Side-chain recognition between a minibinder and a Campylobacter rhodanese domain-containing protein

The target, a rhodanese domain-containing protein from Campylobacter: MRKILLLGAAAAMAFAEISTVQVSPEAIKNYEQIVDIRTPAEWMETGVIKGAKTITFNATDKEGFLNELKANVDLKKPVALICRSGRRSAAAAMMIDSPELNIINLDGGMGSLINQGYKTTPYQK

The starting design, a helical minibinder of 74 residues: SAEEIAKKILKALKILDDLIRDEEIAKHLRKLIISRYRKVKKNALALQGLYPEYAEEMQKIIDKIDKVIEENEQ

Here is the predicted structure of the unmutated complex.
Amino acid sequence: MRKILLLGAAAAMAFAEISTVQVSPEAIKNYEQIVDIRTPAEWMETGVIKGAKTITFNATDKEGFLNELKANVDLKKPVALICRSGRRSAAAAMMIDSPELNIINLDGGMGSLINQGYKTTPYQK
Amino acid sequence: SAEEIAKKILKALKILDDLIRDEEIAKHLRKLIISRYRKVKKNALALQGLYPEYAEEMQKIIDKIDKVIEENEQ
Repeated sequence: MRKILLLGAAAAMAFAEISTVQVSPEAIKNYEQIVDIRTPAEWMETGVIKGAKTITFNATDKEGFLNELKANVDLKKPVALICRSGRRSAAAAMMIDSPELNIINLDGGMGSLINQGYKTTPYQK
Repeated sequence: SAEEIAKKILKALKILDDLIRDEEIAKHLRKLIISRYRKVKKNALALQGLYPEYAEEMQKIIDKIDKVIEENEQ
């Protein structure tokens, strides 16, 4: 009894996990709002997930990134971030983390997704 | 469950280790990354205190986190 309550309370109060999902063609179907945070060169090179918004992540400008997200997605709903491998999207999720947002990091990135056979949509400016 | 908490700790560590070793990310977000290491340490300490079967694994994680924090606070 005490062990279960203490562990639950500790996990709820101190736990600092970035909400993370291993990316796959199946997993992305669960997200209405996907944002590809790579660079324009990367979007042109590989294409993007069908329906994804394209917003380049800038670690030096939290408010600018949040403003671009707000202009492109509904921040009251889940927003999945994807980059090349998962590092930039984890950093972005951590930078903007707040109790009011539901941000998901798609771990493995576009690299893993494409390697699993996902057919991207060409990016057009 | 204790197993699920341990898995979350290990998953969080893998992400943080990748971020702190990426100089472009770390040079801008170091303090935030270190703050997250401290939170993961608190979870590891809690699991260690409640479940003796995890104590050795959690102590190794705690020692690693302490080393990362020491190296990055200077």

The starting site centres on a target helix bearing Arg87, Ala91, Met94 and Met95. Binder Leu19, Ile25, Leu29, Leu32 and Ile33 cover this largely nonpolar surface, while binder Asp22 and Arg36 form salt bridges with target Arg87 and Asp97, respectively. The binder also meets target Ala16, Glu17 and Thr20, and a loop at Ala59 and Thr60. All structures and outcomes here come from prediction, and none has been measured in an experiment.

The first candidate changes binder lysine 8 to threonine and arginine 36 to tyrosine. The predicted effect is about neutral, so the starting design remains the current lead. Thr8 still touches target Glu17. Tyr36 stays on target Met94, but trades the salt bridge with Asp97 for a hydrogen bond and loses the bond to the Ala16 backbone.

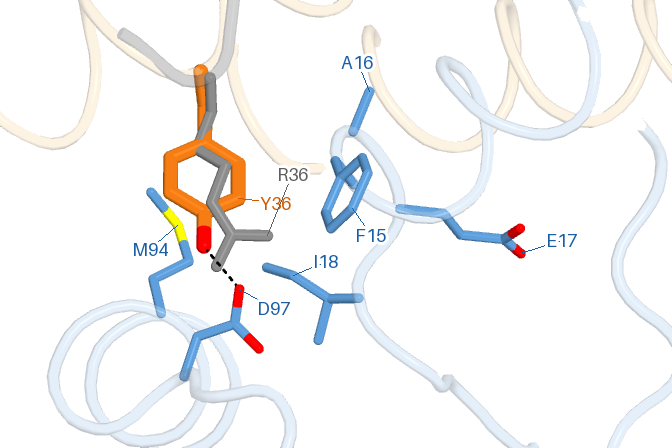
Arginine 36 to tyrosine, with the old side chain in gray, the new in orange, and target residues including Met94 and Asp97 in blue. Throughout, dashed lines are the polar contacts of just the one model drawn; the text counts only contacts that most of the models share.

The next combines isoleucine 5 to proline, leucine 29 to histidine, leucine 32 to alanine and leucine 50 to lysine. It comes out far behind in the prediction. The binder cannot be placed reliably, so its new contacts are unknown. Leu29 and Leu32 cover the target's methionines in the lead, and losing that nonpolar cover is a plausible cause.

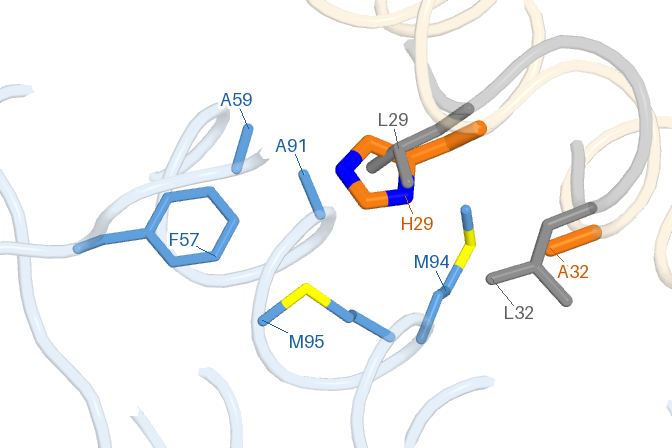
Leucine 29 to histidine and leucine 32 to alanine, near target Ala91, Met94 and Met95.

Changing leucine 32 to lysine, asparagine 43 to leucine, leucine 47 to phenylalanine and leucine 50 to glutamate has a strongly negative predicted effect. Lys32 keeps target Met94 but loses Met95, and the other new residues find no lasting partner. A charge beside the methionines may be costly, though it is not tested alone.

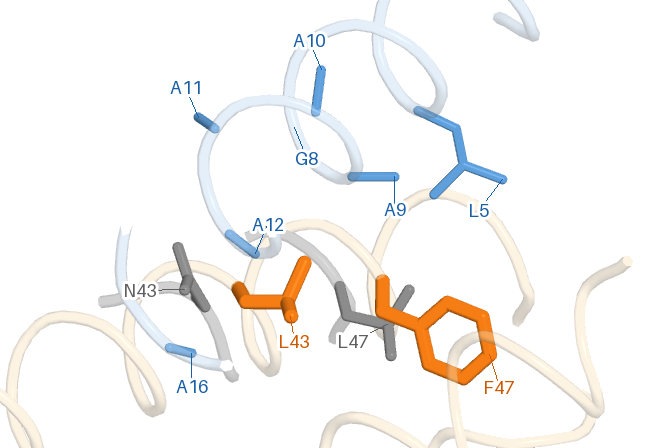
Asparagine 43 to leucine and leucine 47 to phenylalanine, with target Ala9, Ala12 and Ala16.

With leucine 19 to threonine and leucine 29 to isoleucine, the design falls far behind in the prediction. Leu19 spans target Arg87, Ala90, Ala91 and Met94, whereas Thr19 reaches only Met94. Ile29 loses target Met95. Both new side chains branch close to the backbone, which probably suits this surface less well than leucine's shape.

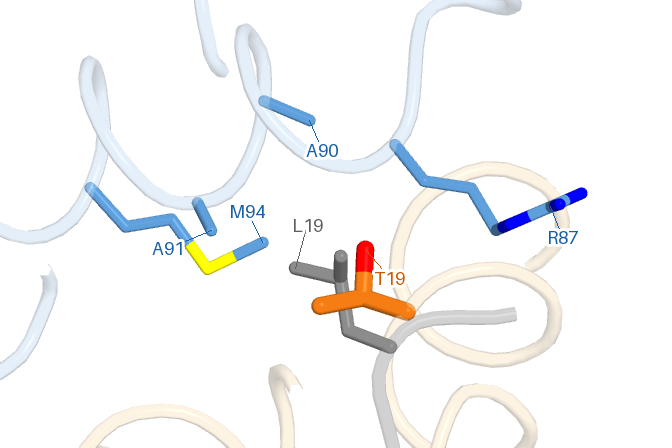
Leucine 19 to threonine, beside target Arg87, Ala90, Ala91 and Met94.

Another candidate carries lysine 14 to arginine, leucine 16 to tyrosine and asparagine 43 to tyrosine. It comes out ahead in the prediction and becomes the current lead. Where Leu16 only grazes target Met94, Tyr16 lies against Ile18 and Met94 and hydrogen bonds to the Ala16 backbone. That makes it the likeliest contributor, since binder Arg14 and Tyr43 make little or no contact.

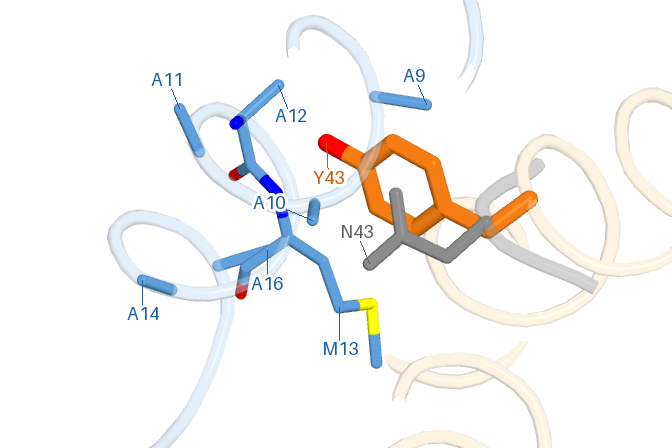
Asparagine 43 to tyrosine, with target Ala9, Ala12, Met13 and Ala16.

Next come isoleucine 5 to leucine and tyrosine 43 to phenylalanine. The predicted effect is positive, and both are carried forward. From positions that scarcely engaged the target, Leu5 now meets its Leu6, Ala9 and Met13, and Phe43 covers its Ala9, Ala12, Met13 and Ala16. The small alanines of this N-terminal helix plausibly let a nonpolar ring lie close, although either replacement could supply the gain.

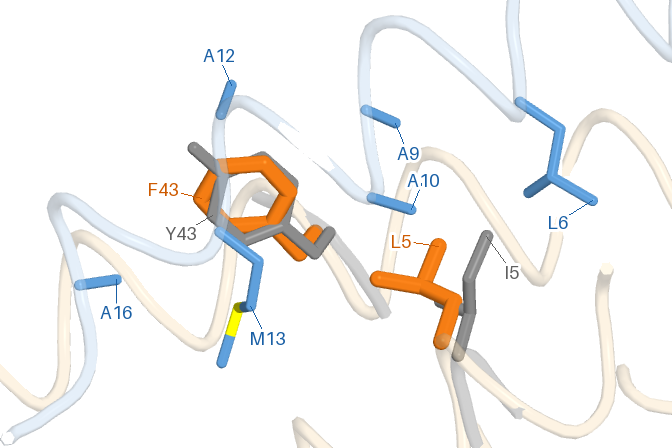
Tyrosine 43 to phenylalanine and isoleucine 5 to leucine, beside target Leu6, Ala9, Ala12 and Met13.

Pairing tyrosine 16 to tryptophan with leucine 32 to glutamate gives a large negative predicted effect. Trp16 preserves the hydrogen bond to target Ala16 and adds packing. Glu32 still touches target Met94, but brings a carboxylate to a nonpolar patch. The charge is the more obvious suspect, though the bulkier ring may share the cost.

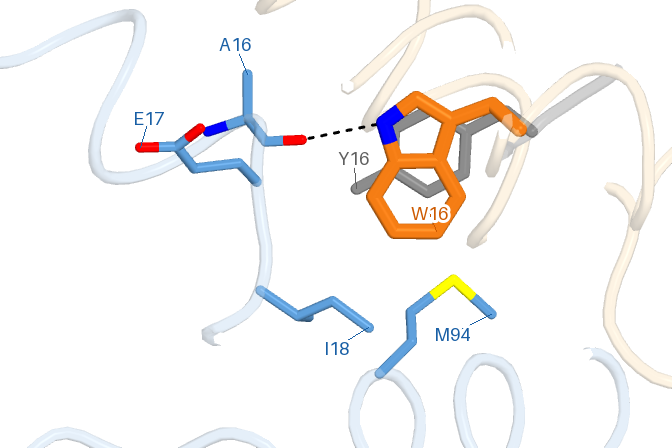
Tyrosine 16 to tryptophan, near target Ala16, Ile18 and Met94.

The following candidate changes lysine 8 to arginine, isoleucine 15 to valine, aspartate 18 to glycine and lysine 39 to arginine. It moves ahead in the prediction and becomes the current lead. Arg8 keeps the salt bridge to target Glu17 and adds a hydrogen bond to the Ala10 backbone, while Arg39 gains one to the backbone of target Phe15. Val15 and Gly18 only brush the target, so arginine's broader hydrogen-bonding group may explain the shared gain.

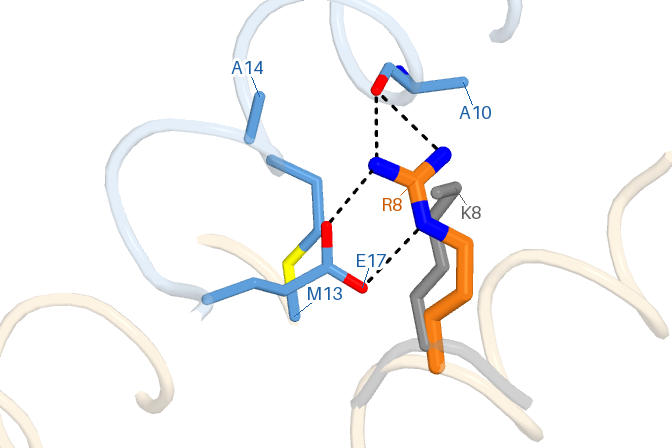
Lysine 8 to arginine, with target Ala10, Met13 and Glu17.

For leucine 32 to glutamate, phenylalanine 43 to tyrosine and isoleucine 61 to valine, the predicted effect is negative. Tyr43 retains the ring's contacts and adds a hydrogen bond to the backbone of target Ala12, and Val61 lies off the interface. Glu32 again sets a charge against target Met94, which may outweigh the added bond.

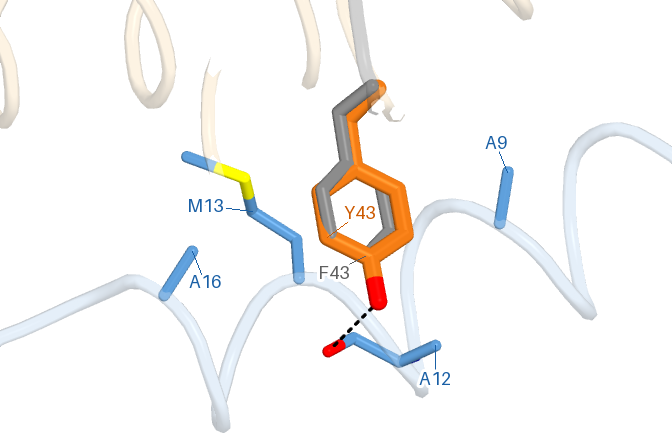
Phenylalanine 43 to tyrosine, beside target Ala9, Ala12, Met13 and Ala16.

Leucine 10 to glutamate, leucine 29 to phenylalanine and phenylalanine 43 to tyrosine together come out far behind in the prediction. Phe29 adds target Phe57 and Ala91 to its partners, but Tyr43 leaves the ring's former site for target Ala10 and Phe15. Glu10 makes no steady contact, so any effect it has is presumably indirect.

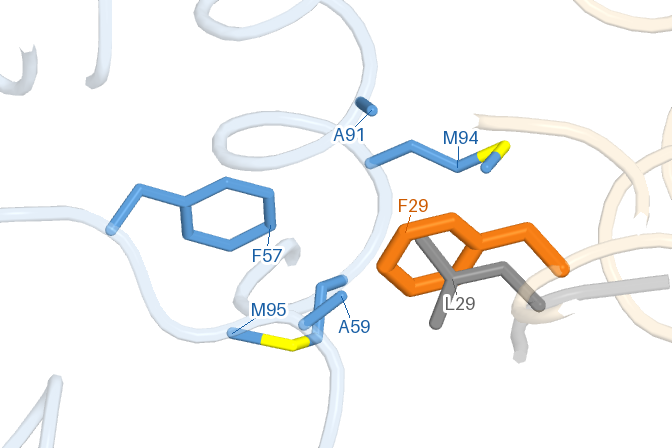
Leucine 29 to phenylalanine, among target Phe57, Ala59, Ala91, Met94 and Met95.

A related candidate has leucine 10 to glutamate, lysine 11 to threonine and phenylalanine 43 to tyrosine. Its predicted effect is strongly negative. Neither Glu10 nor Thr11 engages the target, yet the binder shifts. Tyr43 moves to target Ala11 and Phe15, and binder Leu5 loses target Leu6 and Met13.

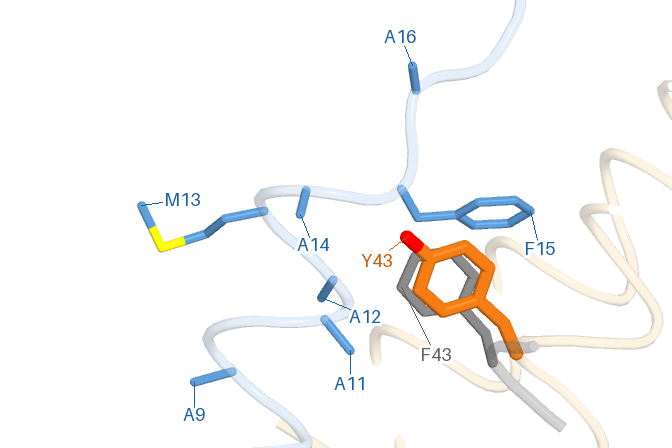
Phenylalanine 43 to tyrosine, with target Ala11, Ala12, Met13 and Phe15.

Combining arginine 8 to lysine, leucine 29 to phenylalanine and phenylalanine 43 to tyrosine leaves the design far behind in the prediction. Phe29 widens its contacts, but the binder again moves. Lys8 lacks the salt bridge to target Glu17, and Tyr43 touches only target Phe15, suggesting a poorer fit along the N-terminal helix.

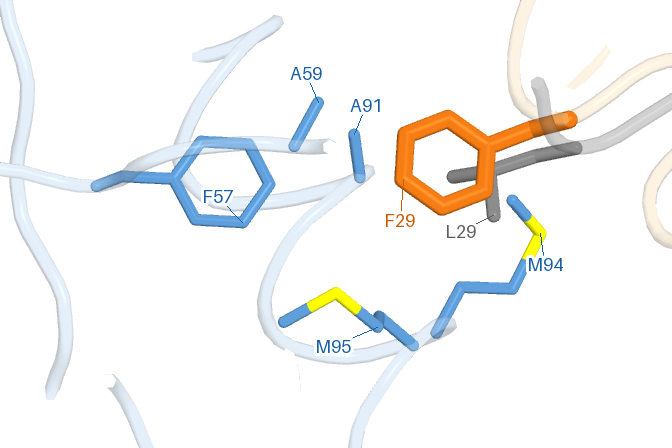
Leucine 29 to phenylalanine, near target Phe57, Met94 and Met95.

The next replacements are leucine 32 to threonine, arginine 36 to proline, phenylalanine 43 to alanine and glutamate 53 to leucine. The predicted effect is large and negative. Pro36 gives up the salt bridge to target Asp97 and the hydrogen bond to the Glu17 backbone, and may distort its own helix. Thr32 still reaches target Met94, but the small Ala43 loses target Ala12 and Ala16.

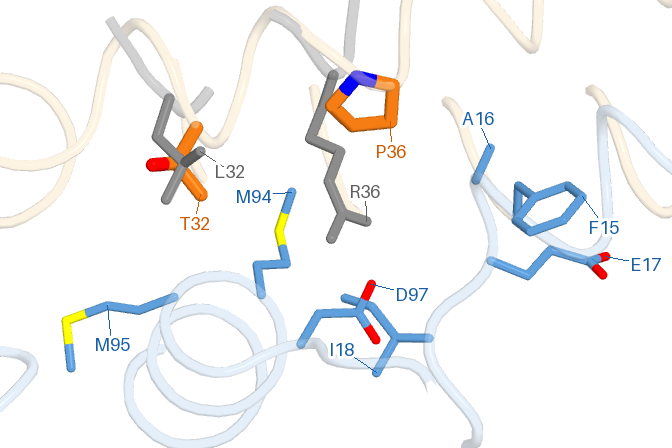
Arginine 36 to proline and leucine 32 to threonine, with target Glu17, Met94 and Asp97.

With just leucine 29 to phenylalanine and phenylalanine 43 to tyrosine, the candidate ends far behind in the prediction. Both positions keep their partners and gain others, so their contacts do not explain the result. Nearby, binder His28 loses target Thr60, perhaps a sign of crowding by the ring at 29.

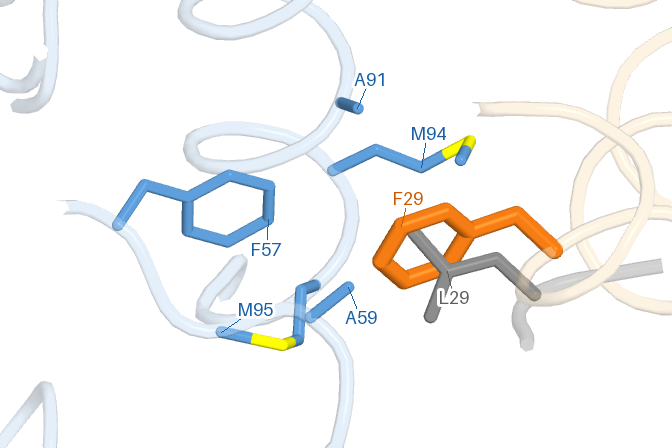
Leucine 29 to phenylalanine, beside target Phe57, Ala59 and Ala91.

Arginine 8 to lysine, aspartate 17 to isoleucine, leucine 32 to glutamate and phenylalanine 43 to lysine have a strongly negative predicted effect. Lys8 hardly reaches target Glu17, Lys43 touches only target Phe15, and binder Tyr16 loses its hydrogen bond. The charges at 32 and 43 probably suit their nonpolar sites poorly.

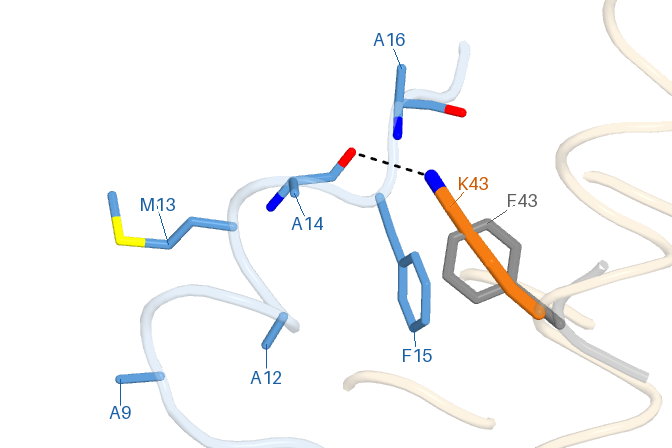
Phenylalanine 43 to lysine, with target Ala12, Met13, Phe15 and Ala16.

When lysine 11 to threonine accompanies phenylalanine 43 to tyrosine, the design comes out far behind in the prediction. The binder shifts, leaving Tyr43 on target Phe15 alone, so this displacement does not require glutamate at binder position 10. Position 11 has no steady contact before or after, which points tentatively to the tyrosine, although that residue stays in place in some other candidates.

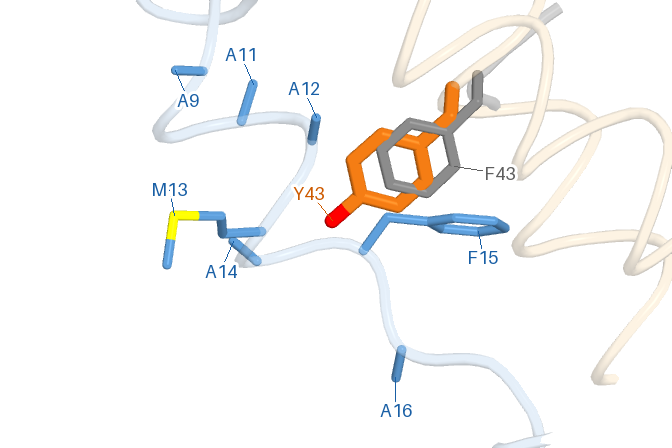
Phenylalanine 43 to tyrosine, near target Ala9, Ala12 and Phe15.

Another candidate changes histidine 28 to phenylalanine, arginine 39 to proline and phenylalanine 43 to isoleucine. The predicted effect is sharply negative. Phe28 keeps target Ala59 and Thr60, but Ile43 no longer reaches target Ala16. Pro39 loses the hydrogen bond to target Phe15 and may also bend the binder's second helix.

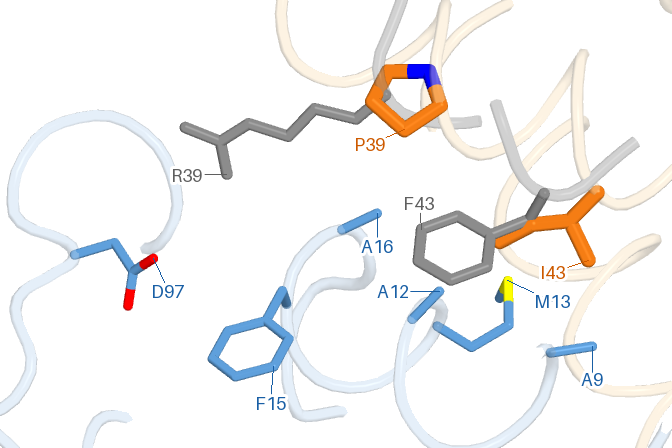
Phenylalanine 43 to isoleucine and arginine 39 to proline, with target Met13, Phe15 and Ala16.

Tyrosine 16 to leucine, glycine 18 to aspartate and glutamine 59 to lysine put the design far behind in the prediction. Leu16 loses both the hydrogen bond to target Ala16 and the packing on Ile18, while contacts at binder positions 18 and 59 are unchanged. This strengthens the inference that Tyr16 matters.

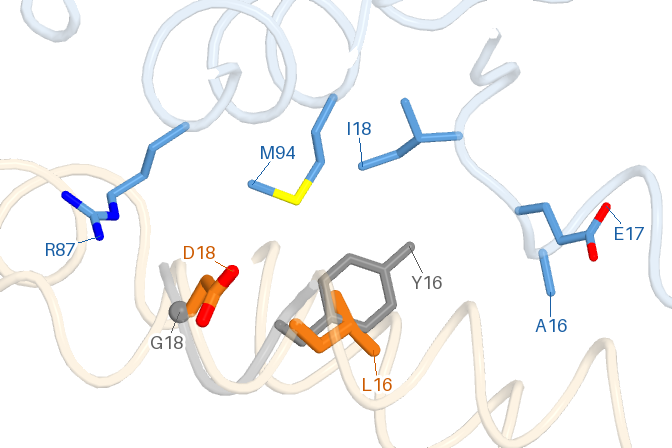
Tyrosine 16 to leucine and glycine 18 to aspartate, near target Ala16, Ile18 and Arg87.

For glutamate 23 to proline with leucine 29 to phenylalanine, the predicted effect is strongly negative. Phe29 again touches more of the target, but binder Leu5 and Arg8 both lose target Met13. Pro23 makes no steady contact. The ring may disturb how the binder sits, though an indirect effect of proline remains possible.

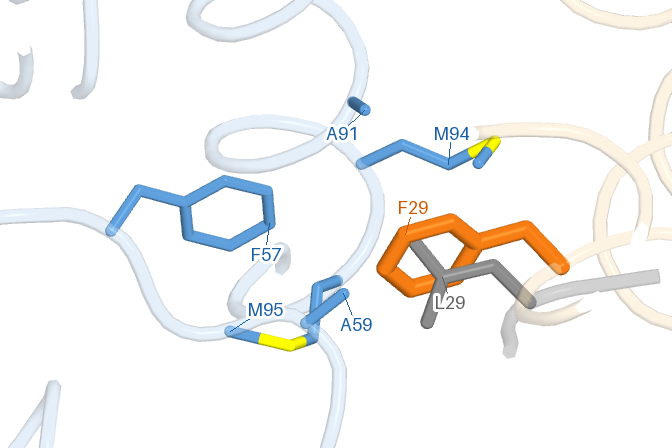
Leucine 29 to phenylalanine, with target Ala59, Ala91, Met94 and Met95.

The best design overall is the eighth candidate, far ahead of the start in the prediction and with a confidently modelled interface. It differs from the start by Leu5, Arg8, Arg14, Val15, Tyr16, Gly18, Arg39 and Phe43.

Its sequence: SAEELAKRILKALRVYDGLIRDEEIAKHLRKLIISRYRRVKKFALALQGLYPEYAEEMQKIIDKIDKVIEENEQ

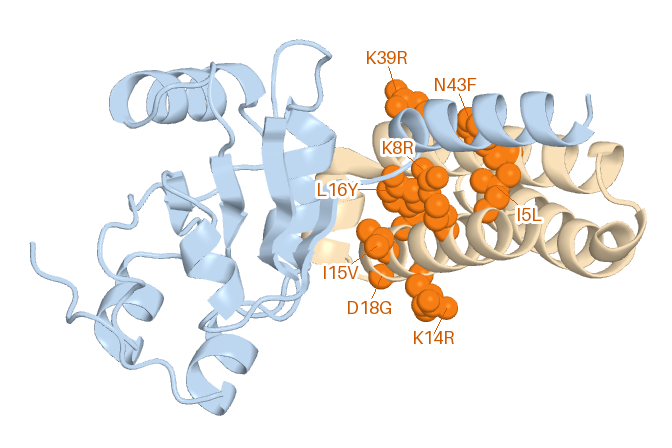
The final complex, with the target in pale blue, the binder in pale orange and side chains that differ from the start as orange spheres.

The predictions favor a binder that covers two nonpolar surfaces. Leucines at 19, 29 and 32, supported by Ile25 and Ile33, suit the target patch around Ala91, Met94 and Met95. Leucine at 5 and phenylalanine at 43 suit the target's alanine-rich N-terminal helix. Around this packing, the favored binder residues are Arg8, Tyr16, Arg36 and Arg39 for hydrogen bonds to the target backbone, with Arg8, Asp22 and Arg36 forming salt bridges to target Glu17, Arg87 and Asp97, respectively.

Because every candidate combines replacements, the cautions are inferences. The predictions disfavor charged or smaller residues at 32, threonine at 19, departures from leucine at 29 or phenylalanine at 43, and proline at 36 or 39. They favor side chains that let both surfaces stay covered together over those that merely add local contacts.